Client: Here are the two sequences.

Target, a (2Fe-2S) ferredoxin domain-containing protein from Rhodospirillales: MPEDPPPFFDHHVFVCTNKGGCADEGSKKLAKHMKSQAKAMGLKRVRVNTTGCMGRCKFGPVFAVYPEGVWYSPQDRDDVEEILATHLRDGGRVERLMLPGRKR

Starting design, a 91-residue minibinder: GERERLLREIRRRIYEELRRVRGFEEYGEERVFRVRLIFRRRDEETGRLRRVSEVFELDARAIEDFYRSLSYIPEIFNIDELLELTIEEIQ

Computed backbone of the complex, before any changes:
């Protein structure tokens, strides 16, 4: 019997764009860059969603990557590209950009 | 516990919101949905629960995409109490 199809995407990235917080640090533009670059790199299994406040705006731009549960704070386009290449393409981590884990 | 109960509620609401959606077929086309959340989150400075409303778009081919993607939302949004979850197709 055929198996269920693979999931549509392997990584779901949630980006905080709350005004008065992450958006003031340019998170909307960084999210747009990530979407554009993921497509340019041929990363078909990456989804990027913008959201409002995820409760961690004190860290600046906040990008949450699931299902891994890894939270990043990229500051510019180069940081976003490093996350794309190192984590989303290659399966590693960009440790310098990581935020502390969130309690359950 | 509390998280397990919240996840079960989310899955139940996903089912209720999407039970009439047709064309969720294997290898079907991607469709775009608006997800709206209303919830309470504890403010760490004041200790008070604050009502929060959030909305985002989710592309999906199957209800399973919602189950997987939205299973993360209690952690992502630091939800203490879920008040409302709605899903409606757009475009």
């Amino acid at each position: 019997m055929p198996e269920d199809p693979p999931p549509f995407f392997d990584h779901h990235v949630f980006v905080c764009t709350n005004k008065g917080g992450c958006a003031d640090e340019g998170s909307k533009k960084l999210a747009k860059h990530m979407k554009s670059q993921a497509k340019a790199m041929g990363l078909k299994r990456v989804r990027v969603n913008t959201t409002g406040c995820m409760g961690r705006c004190k860290f600046g731009p906040v990008f949450a990557v699931y299902p891994e549960g890894v939270w990043y704070s990229p500051q510019d386009r180069d940081d976003v590209e490093e996350i794309l290449a190192t984590h989303l393409r290659d399966g590693g981590r960009v440790e310098r950009l990581m935020l502390p884990g969130r309690k359950r | 516990g509390e998280r397990e109960r919240l996840l079960r509620e989310i899955r139940r609401r996903i089912y209720e919101e999407l039970r009439r959606v047709r064309g969720f077929e294997e290898y079907g086309e991607e469709r775009v949905f608006r997800v709206r959340l209303i919830f309470r989150r504890r403010d760490e400075e004041t200790g008070r629960l604050r009502r929060v409303s959030e909305v985002f778009e989710l592309d999906a081919r199957a209800i399973e995409d919602f189950y997987r993607s939205l299973s993360y939302i209690p952690e992502i949004f630091n939800i203490d109490e879920l008040l409302e979850l709605t899903i409606e197709e757009i475009q």

Where do they meet?

Consultant: The site spans target strand residues, including H12, F14, R47, N49, T51 and Y66, and loops bearing P7 to F9, G52 to M54, and R102. The binder engages it mainly through its second strand and second helix. All structures and binding changes here are computed by a model, not measured. Mutations are always in the binder, and each candidate is compared with the baseline, the best design so far.

Client: After E26Q, R41L and N78Y, does binding go down?

Consultant: Yes, predicted binding drops sharply. Binder loop residues E26 and N78 contribute little contact, but R41, on the first strand, hydrogen-bonds to the backbone of target C53, which leucine's side chain cannot do. The candidate has no reliable pose, so no single mutation can be blamed.

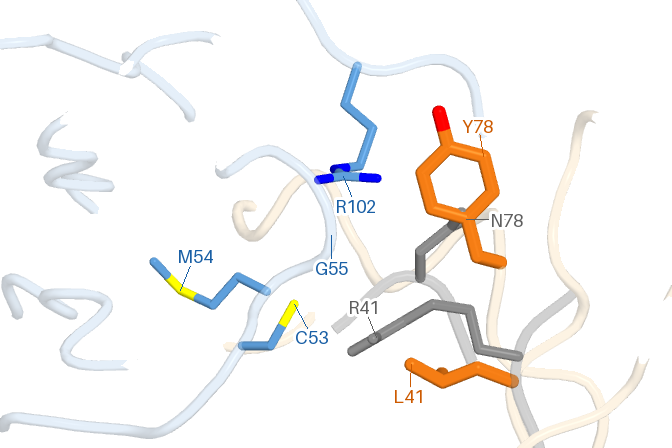
R41L and N78Y laid onto the earlier pose near target C53, M54 and R102, with old side chains gray, new ones orange and target residues blue. Each close-up shows one of several predicted models, with close polar atoms joined by dashes; the text goes by what most predictions agree on, which may be fewer bonds.

Client: How does S69V compare with the baseline?

Consultant: It probably matches it. This second-helix serine hydrogen-bonds to target H12, while valine rests against H12 and F14. Nonpolar contact may compensate for the lost bond.

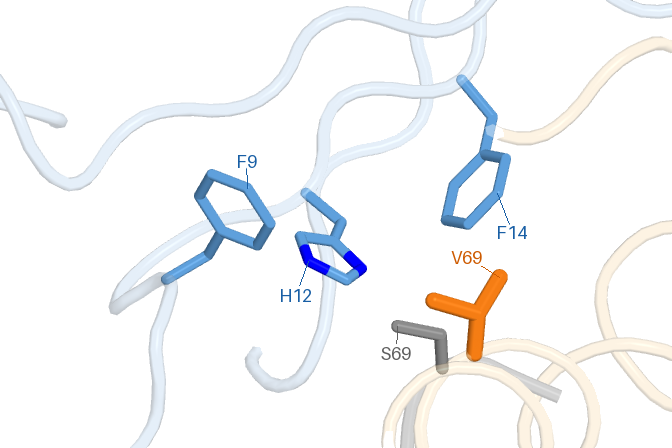
S69V with target F9, H12 and F14.

Client: Could L58A weaken the interaction?

Consultant: Unlikely; it should stay similar. On the second strand, L58 only grazes target H12, R47 and N49, and alanine makes no lasting contact. The pose shifts, but the leucine's bulk seems dispensable.

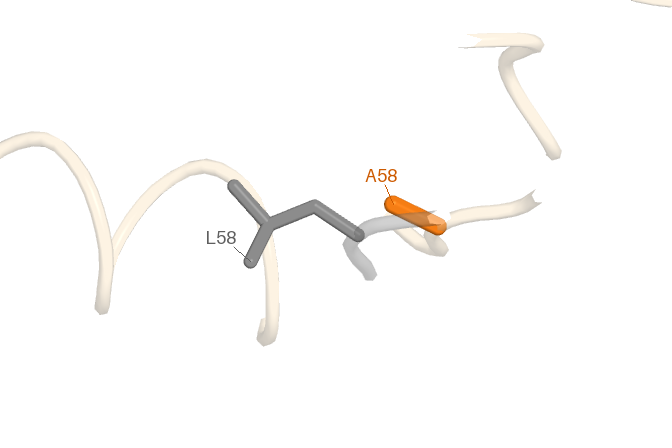
L58A, with the old binder laid onto the new pose and no target residue close enough to draw.

Client: Does binding fall with E57F?

Consultant: No, it is predicted to stay level. Either residue hydrogen-bonds to target N49 through its own backbone, which may explain why the side chain matters little at this strand position.

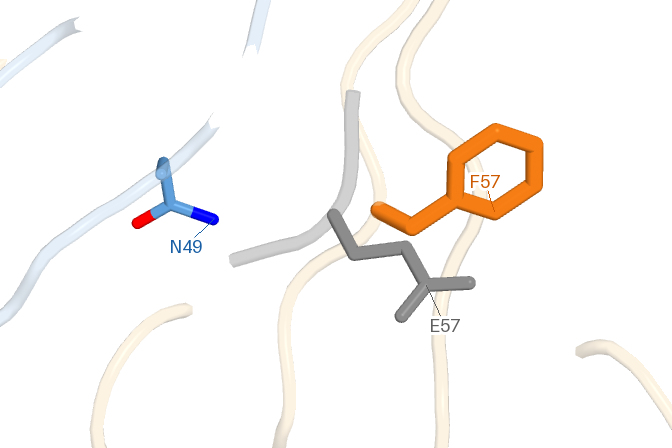
E57F beside target N49.

Client: Evaluate R41Q against the baseline.

Consultant: The two probably perform alike. Glutamine gives up the hydrogen bond to target C53, while binder A62 and D65 settle against target F8. That bond looks expendable, so its loss alone is a poor explanation for the R41L candidate.

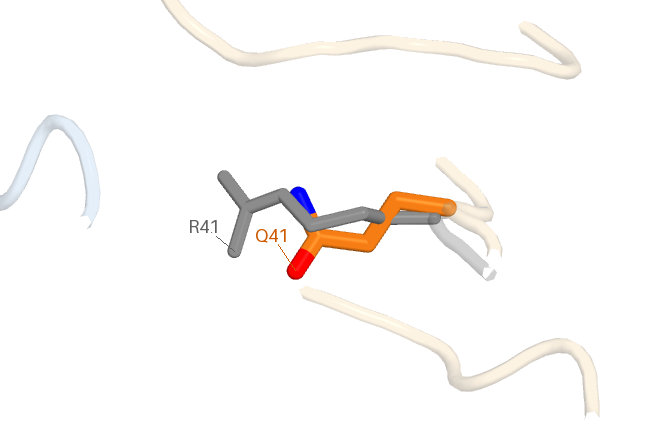
R41Q, with the old binder laid onto the new pose and no target residue within drawing range.

Client: Could E75W with N78Y weaken the interaction?

Consultant: Yes, they likely weaken it. E75, late in the second helix, hydrogen-bonds to target Y66 and lies against R102. Tryptophan replaces its carboxylate with a bulky ring, which may suit that polar spot poorly. However, the pose is uncertain and N78Y could be responsible.

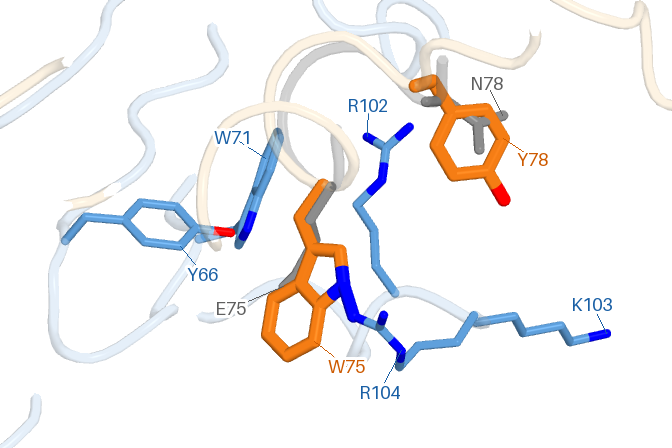
E75W and N78Y near target Y66, W71, R102 and R104.

Client: Do R3D, F56L and D65E lower binding?

Consultant: No, predicted binding holds steady, in a shifted pose. D3, on the first helix, forms a salt bridge with target R104, and L56 keeps the phenylalanine's contact with target T51. On the second helix, the longer E65 reaches target P7, F9 and the backbone of F8. The added contacts bring no clear net benefit.

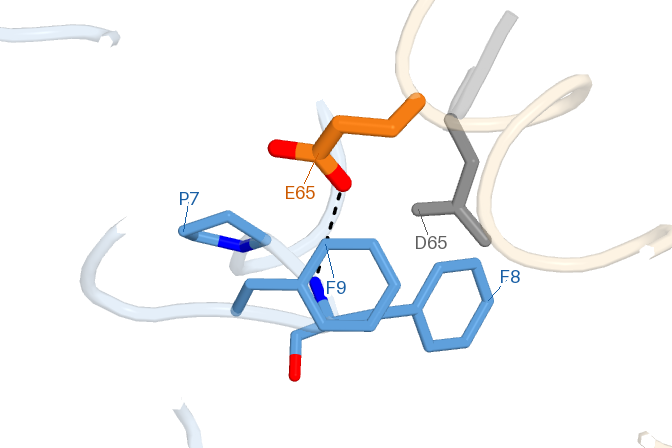
D65E with target P7, F8 and F9.

Client: How do E54F and N78L compare with the baseline?

Consultant: They probably fall far short. E54, on the second strand, touches target G52 and hydrogen-bonds to the C53 backbone. A phenyl ring cannot supply that bond, a plausible cost, though N78 also turns nonpolar and no dependable pose emerges.

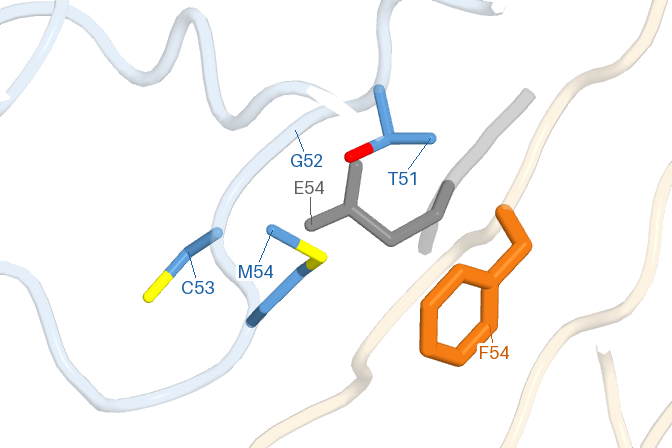
E54F laid onto the earlier pose near target T51, G52, C53 and M54.

Client: Could R41N, E54L and E75Y weaken the interaction?

Consultant: Yes, weaker binding is expected. They replace both binder side chains that bond to target C53, along with the carboxylate facing target Y66. Losing these polar anchors together may be the problem, but the pose is too uncertain to tell.

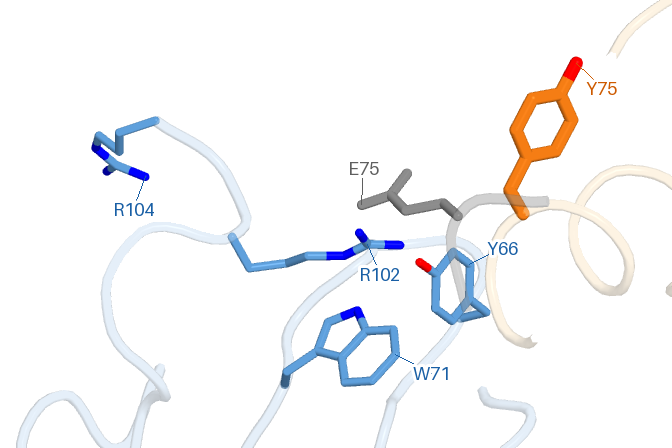
E75Y near target Y66, W71, R102 and R104.

Client: Does binding go down with E54R and F77R?

Consultant: Yes, steeply in the prediction. E54R reverses the charge beside target C53, and F77R puts a charge where the second helix covers target T51 and M54. Burying arginine there would be costly, although without a trustworthy pose that remains a guess.

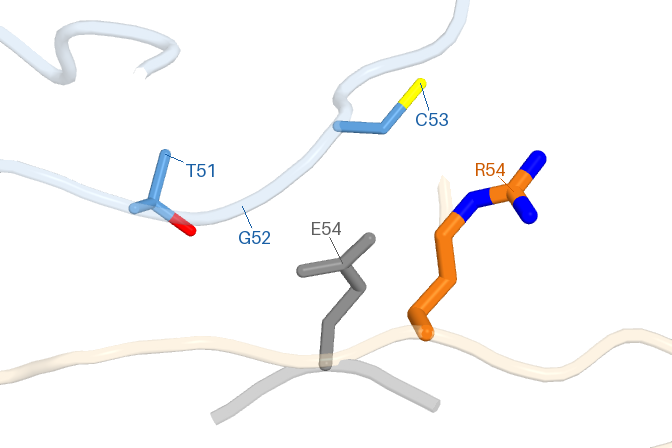
E54R near target T51, G52 and C53.

Client: Evaluate Y72M with E75D.

Consultant: This candidate probably equals the baseline. Flexible M72 keeps the tyrosine's contacts with target F14, Y66 and P67, and adds F9 and H12. The shorter D75 still bonds to target Y66 but loses R102. Both helix positions seem to keep their main roles.

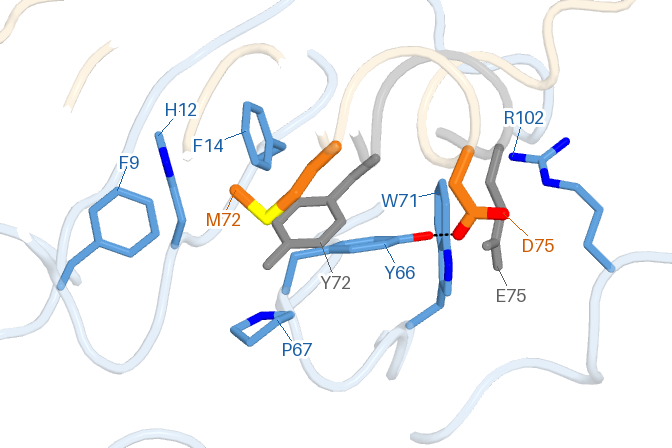
Y72M and E75D with target F9, H12, F14, Y66, P67 and R102.

Client: Could R68Q weaken the interaction?

Consultant: Unlikely; it should strengthen it. R68, on the second helix, touches only target P7. Glutamine lies along P7, F8 and F9 and hydrogen-bonds to the backbone of both phenylalanines. Its neutral amide can donate and accept hydrogen bonds, which probably suits this exposed loop. R68Q joins the baseline.

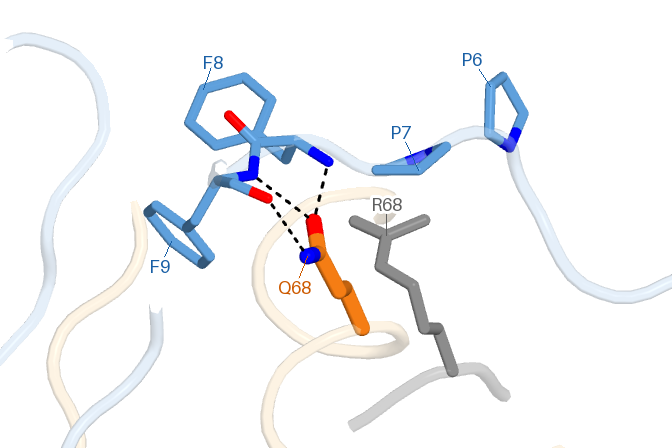
R68Q with target P6, P7, F8 and F9.

Client: Does I76F reduce binding?

Consultant: Yes, the predicted loss is large. I76, on the second helix, sits among target F14, M54, Y66 and W71. Phenylalanine keeps those neighbors and adds T51, while binder Q68 slips off target F9. The ring may fit less comfortably, but the contacts do not explain so large a drop.

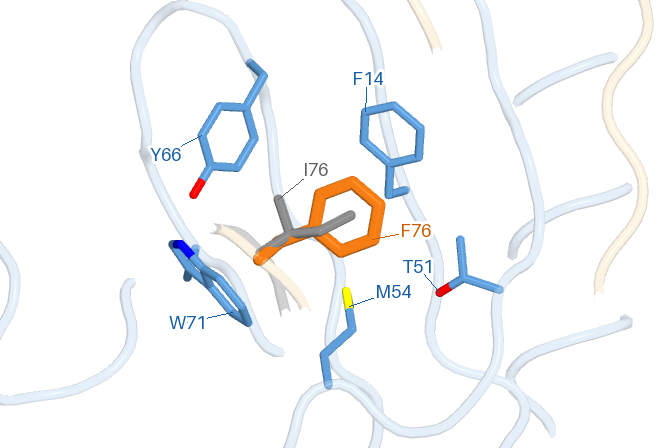
I76F among target F14, T51, M54, Y66 and W71.

Client: How do D65E and N78E fare against the baseline?

Consultant: They probably underperform it badly. E65 keeps the aspartate's salt bridge to target R47 but moves from F8 to F9, which binder Q68 stops packing against. E78 trades a hydrogen bond to target R104 for a salt bridge to R102. That looks reasonable, so the cause is unclear.

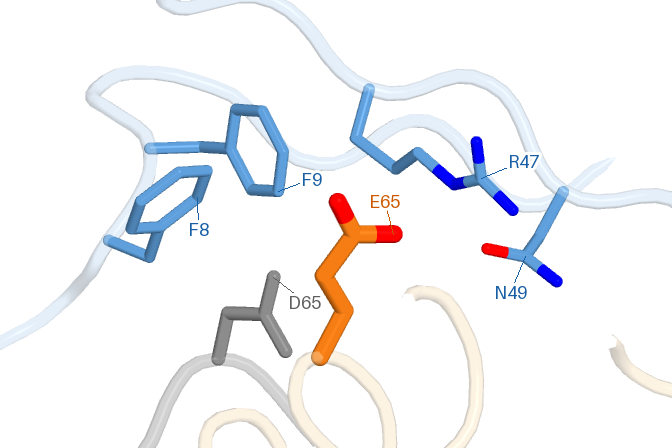
D65E with target F8, F9, R47 and N49.

Client: Could E54N, F56A and D65E weaken the interaction?

Consultant: Yes, likely by a lot. N54 preserves the bond to target C53, but A56 is too short to reach target T51. E65 again occupies target F9 as binder Q68 lets go of it. Lost strand packing or competition for that loop could each contribute.

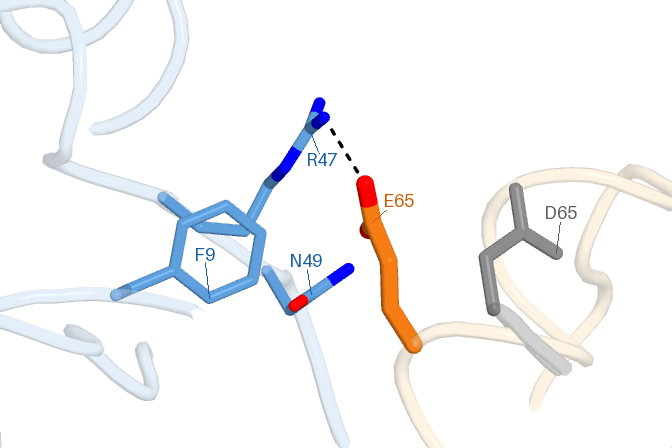
D65E near target F9, R47 and N49, with the old binder laid onto the new pose.

Client: Is binding lower with L58T and I76Y?

Consultant: No, it is predicted to rise. T58 turns simple contact with target N49 into a hydrogen bond. Y76 touches the same residues as phenylalanine does, but also hydrogen-bonds to target T51 and, through its backbone, R102. Its hydroxyl may help accommodate a ring here, though T58 could account for the gain. Binder D59 also gains a salt bridge to target K35. Both mutations enter the baseline.

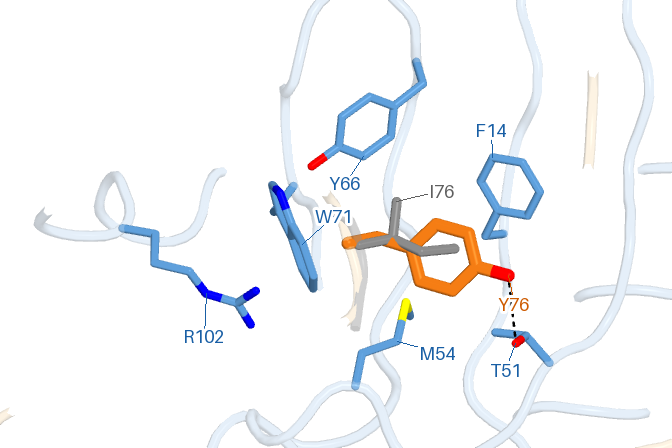
I76Y among target F14, T51, M54, Y66, W71 and R102.

Client: Evaluate E54N, V55W and Y76I.

Consultant: Together they probably outperform the baseline. N54 keeps the bond to target C53. V55 has no stable contact, whereas W55 covers target T51 and G52 and bonds backbone to backbone with G52. In the shifted pose, binder E57 pairs likewise with target T50, and binder F56 reaches target F14. Restored I76 gives up T51 but keeps its hydrophobic neighbors. Closer strand pairing may explain the gain, though no mutation is isolated. All three carry forward.

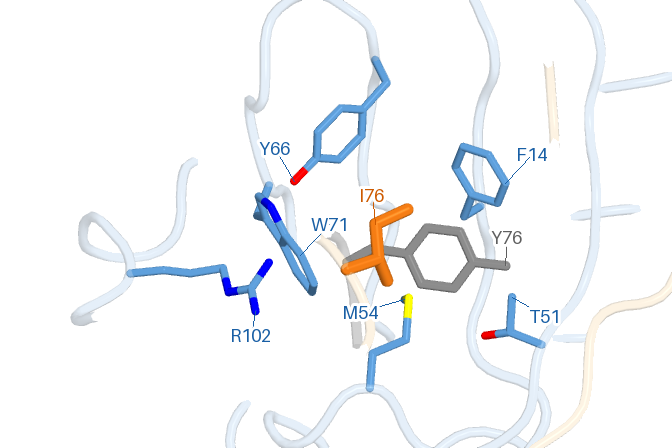
Y76I among target F14, T51, M54, Y66, W71 and R102.

Client: Could I73L and E75D weaken the interaction?

Consultant: Yes, they likely do. L73, on the second helix, touches target F14 just as isoleucine does. D75 keeps target Y66 and adds a salt bridge to R104, while binder E57 loses a hydrogen bond to target T50. Since E75D is tolerated alongside Y72M, leucine's different branching is a suspect, but the contacts do not settle it.

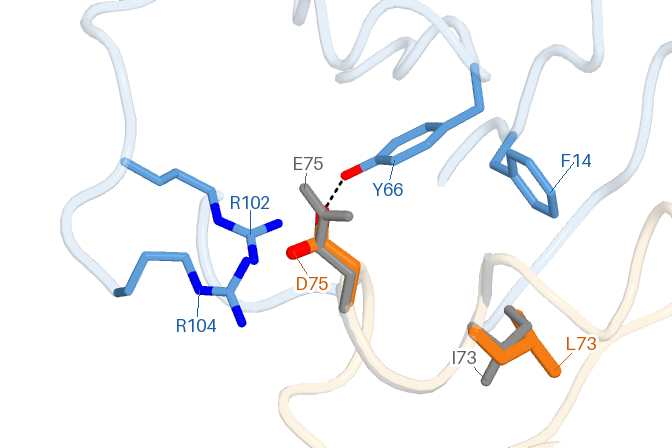
E75D and I73L with target F14, Y66, R102 and R104.

Client: Which design is best overall?

Consultant: The one with E54N, V55W, L58T and R68Q, and the original I76. Its predicted binding is far better than the start's, and its interface is modelled with confidence.

Its sequence: GERERLLREIRRRIYEELRRVRGFEEYGEERVFRVRLIFRRRDEETGRLRRVSNWFETDARAIEDFYQSLSYIPEIFNIDELLELTIEEIQ

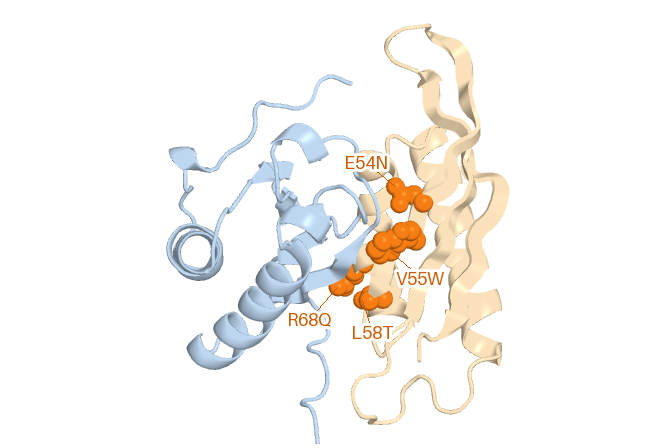
The final complex, with the target pale blue, the binder pale orange and side chains that differ from the start as orange spheres.

Client: What does this target want from a binder?

Consultant: The predictions favor a binder strand paired with target T50 to G52. Along it, they favor a compact polar residue at 54 for target C53, a large aromatic at 55, a sizable hydrophobe at 56, and threonine at 58 for target N49. The backbone matters more than the side chain at 57. Binder aspartates at 59 and 65 suit the positive charge of target R47, with D59 also reaching K35.

On the binder helix, hydrophobic residues at 72, 73, 76 and 77 cover the patch around target F14, T51, M54 and Y66, and an acid at 75 bonds to Y66. Glutamine is favored over arginine at 68, although its loop contacts do not persist in the final model.

The clearest thing to avoid is phenylalanine at 76. Combined mutations also suggest caution with nonpolar residues or arginine at 54, alanine at 56, leucine at 73, aromatics at 75, arginine at 77, replacing N78, and pairing E65 with Q68. Extra contacts or salt bridges alone do not ensure better predicted binding.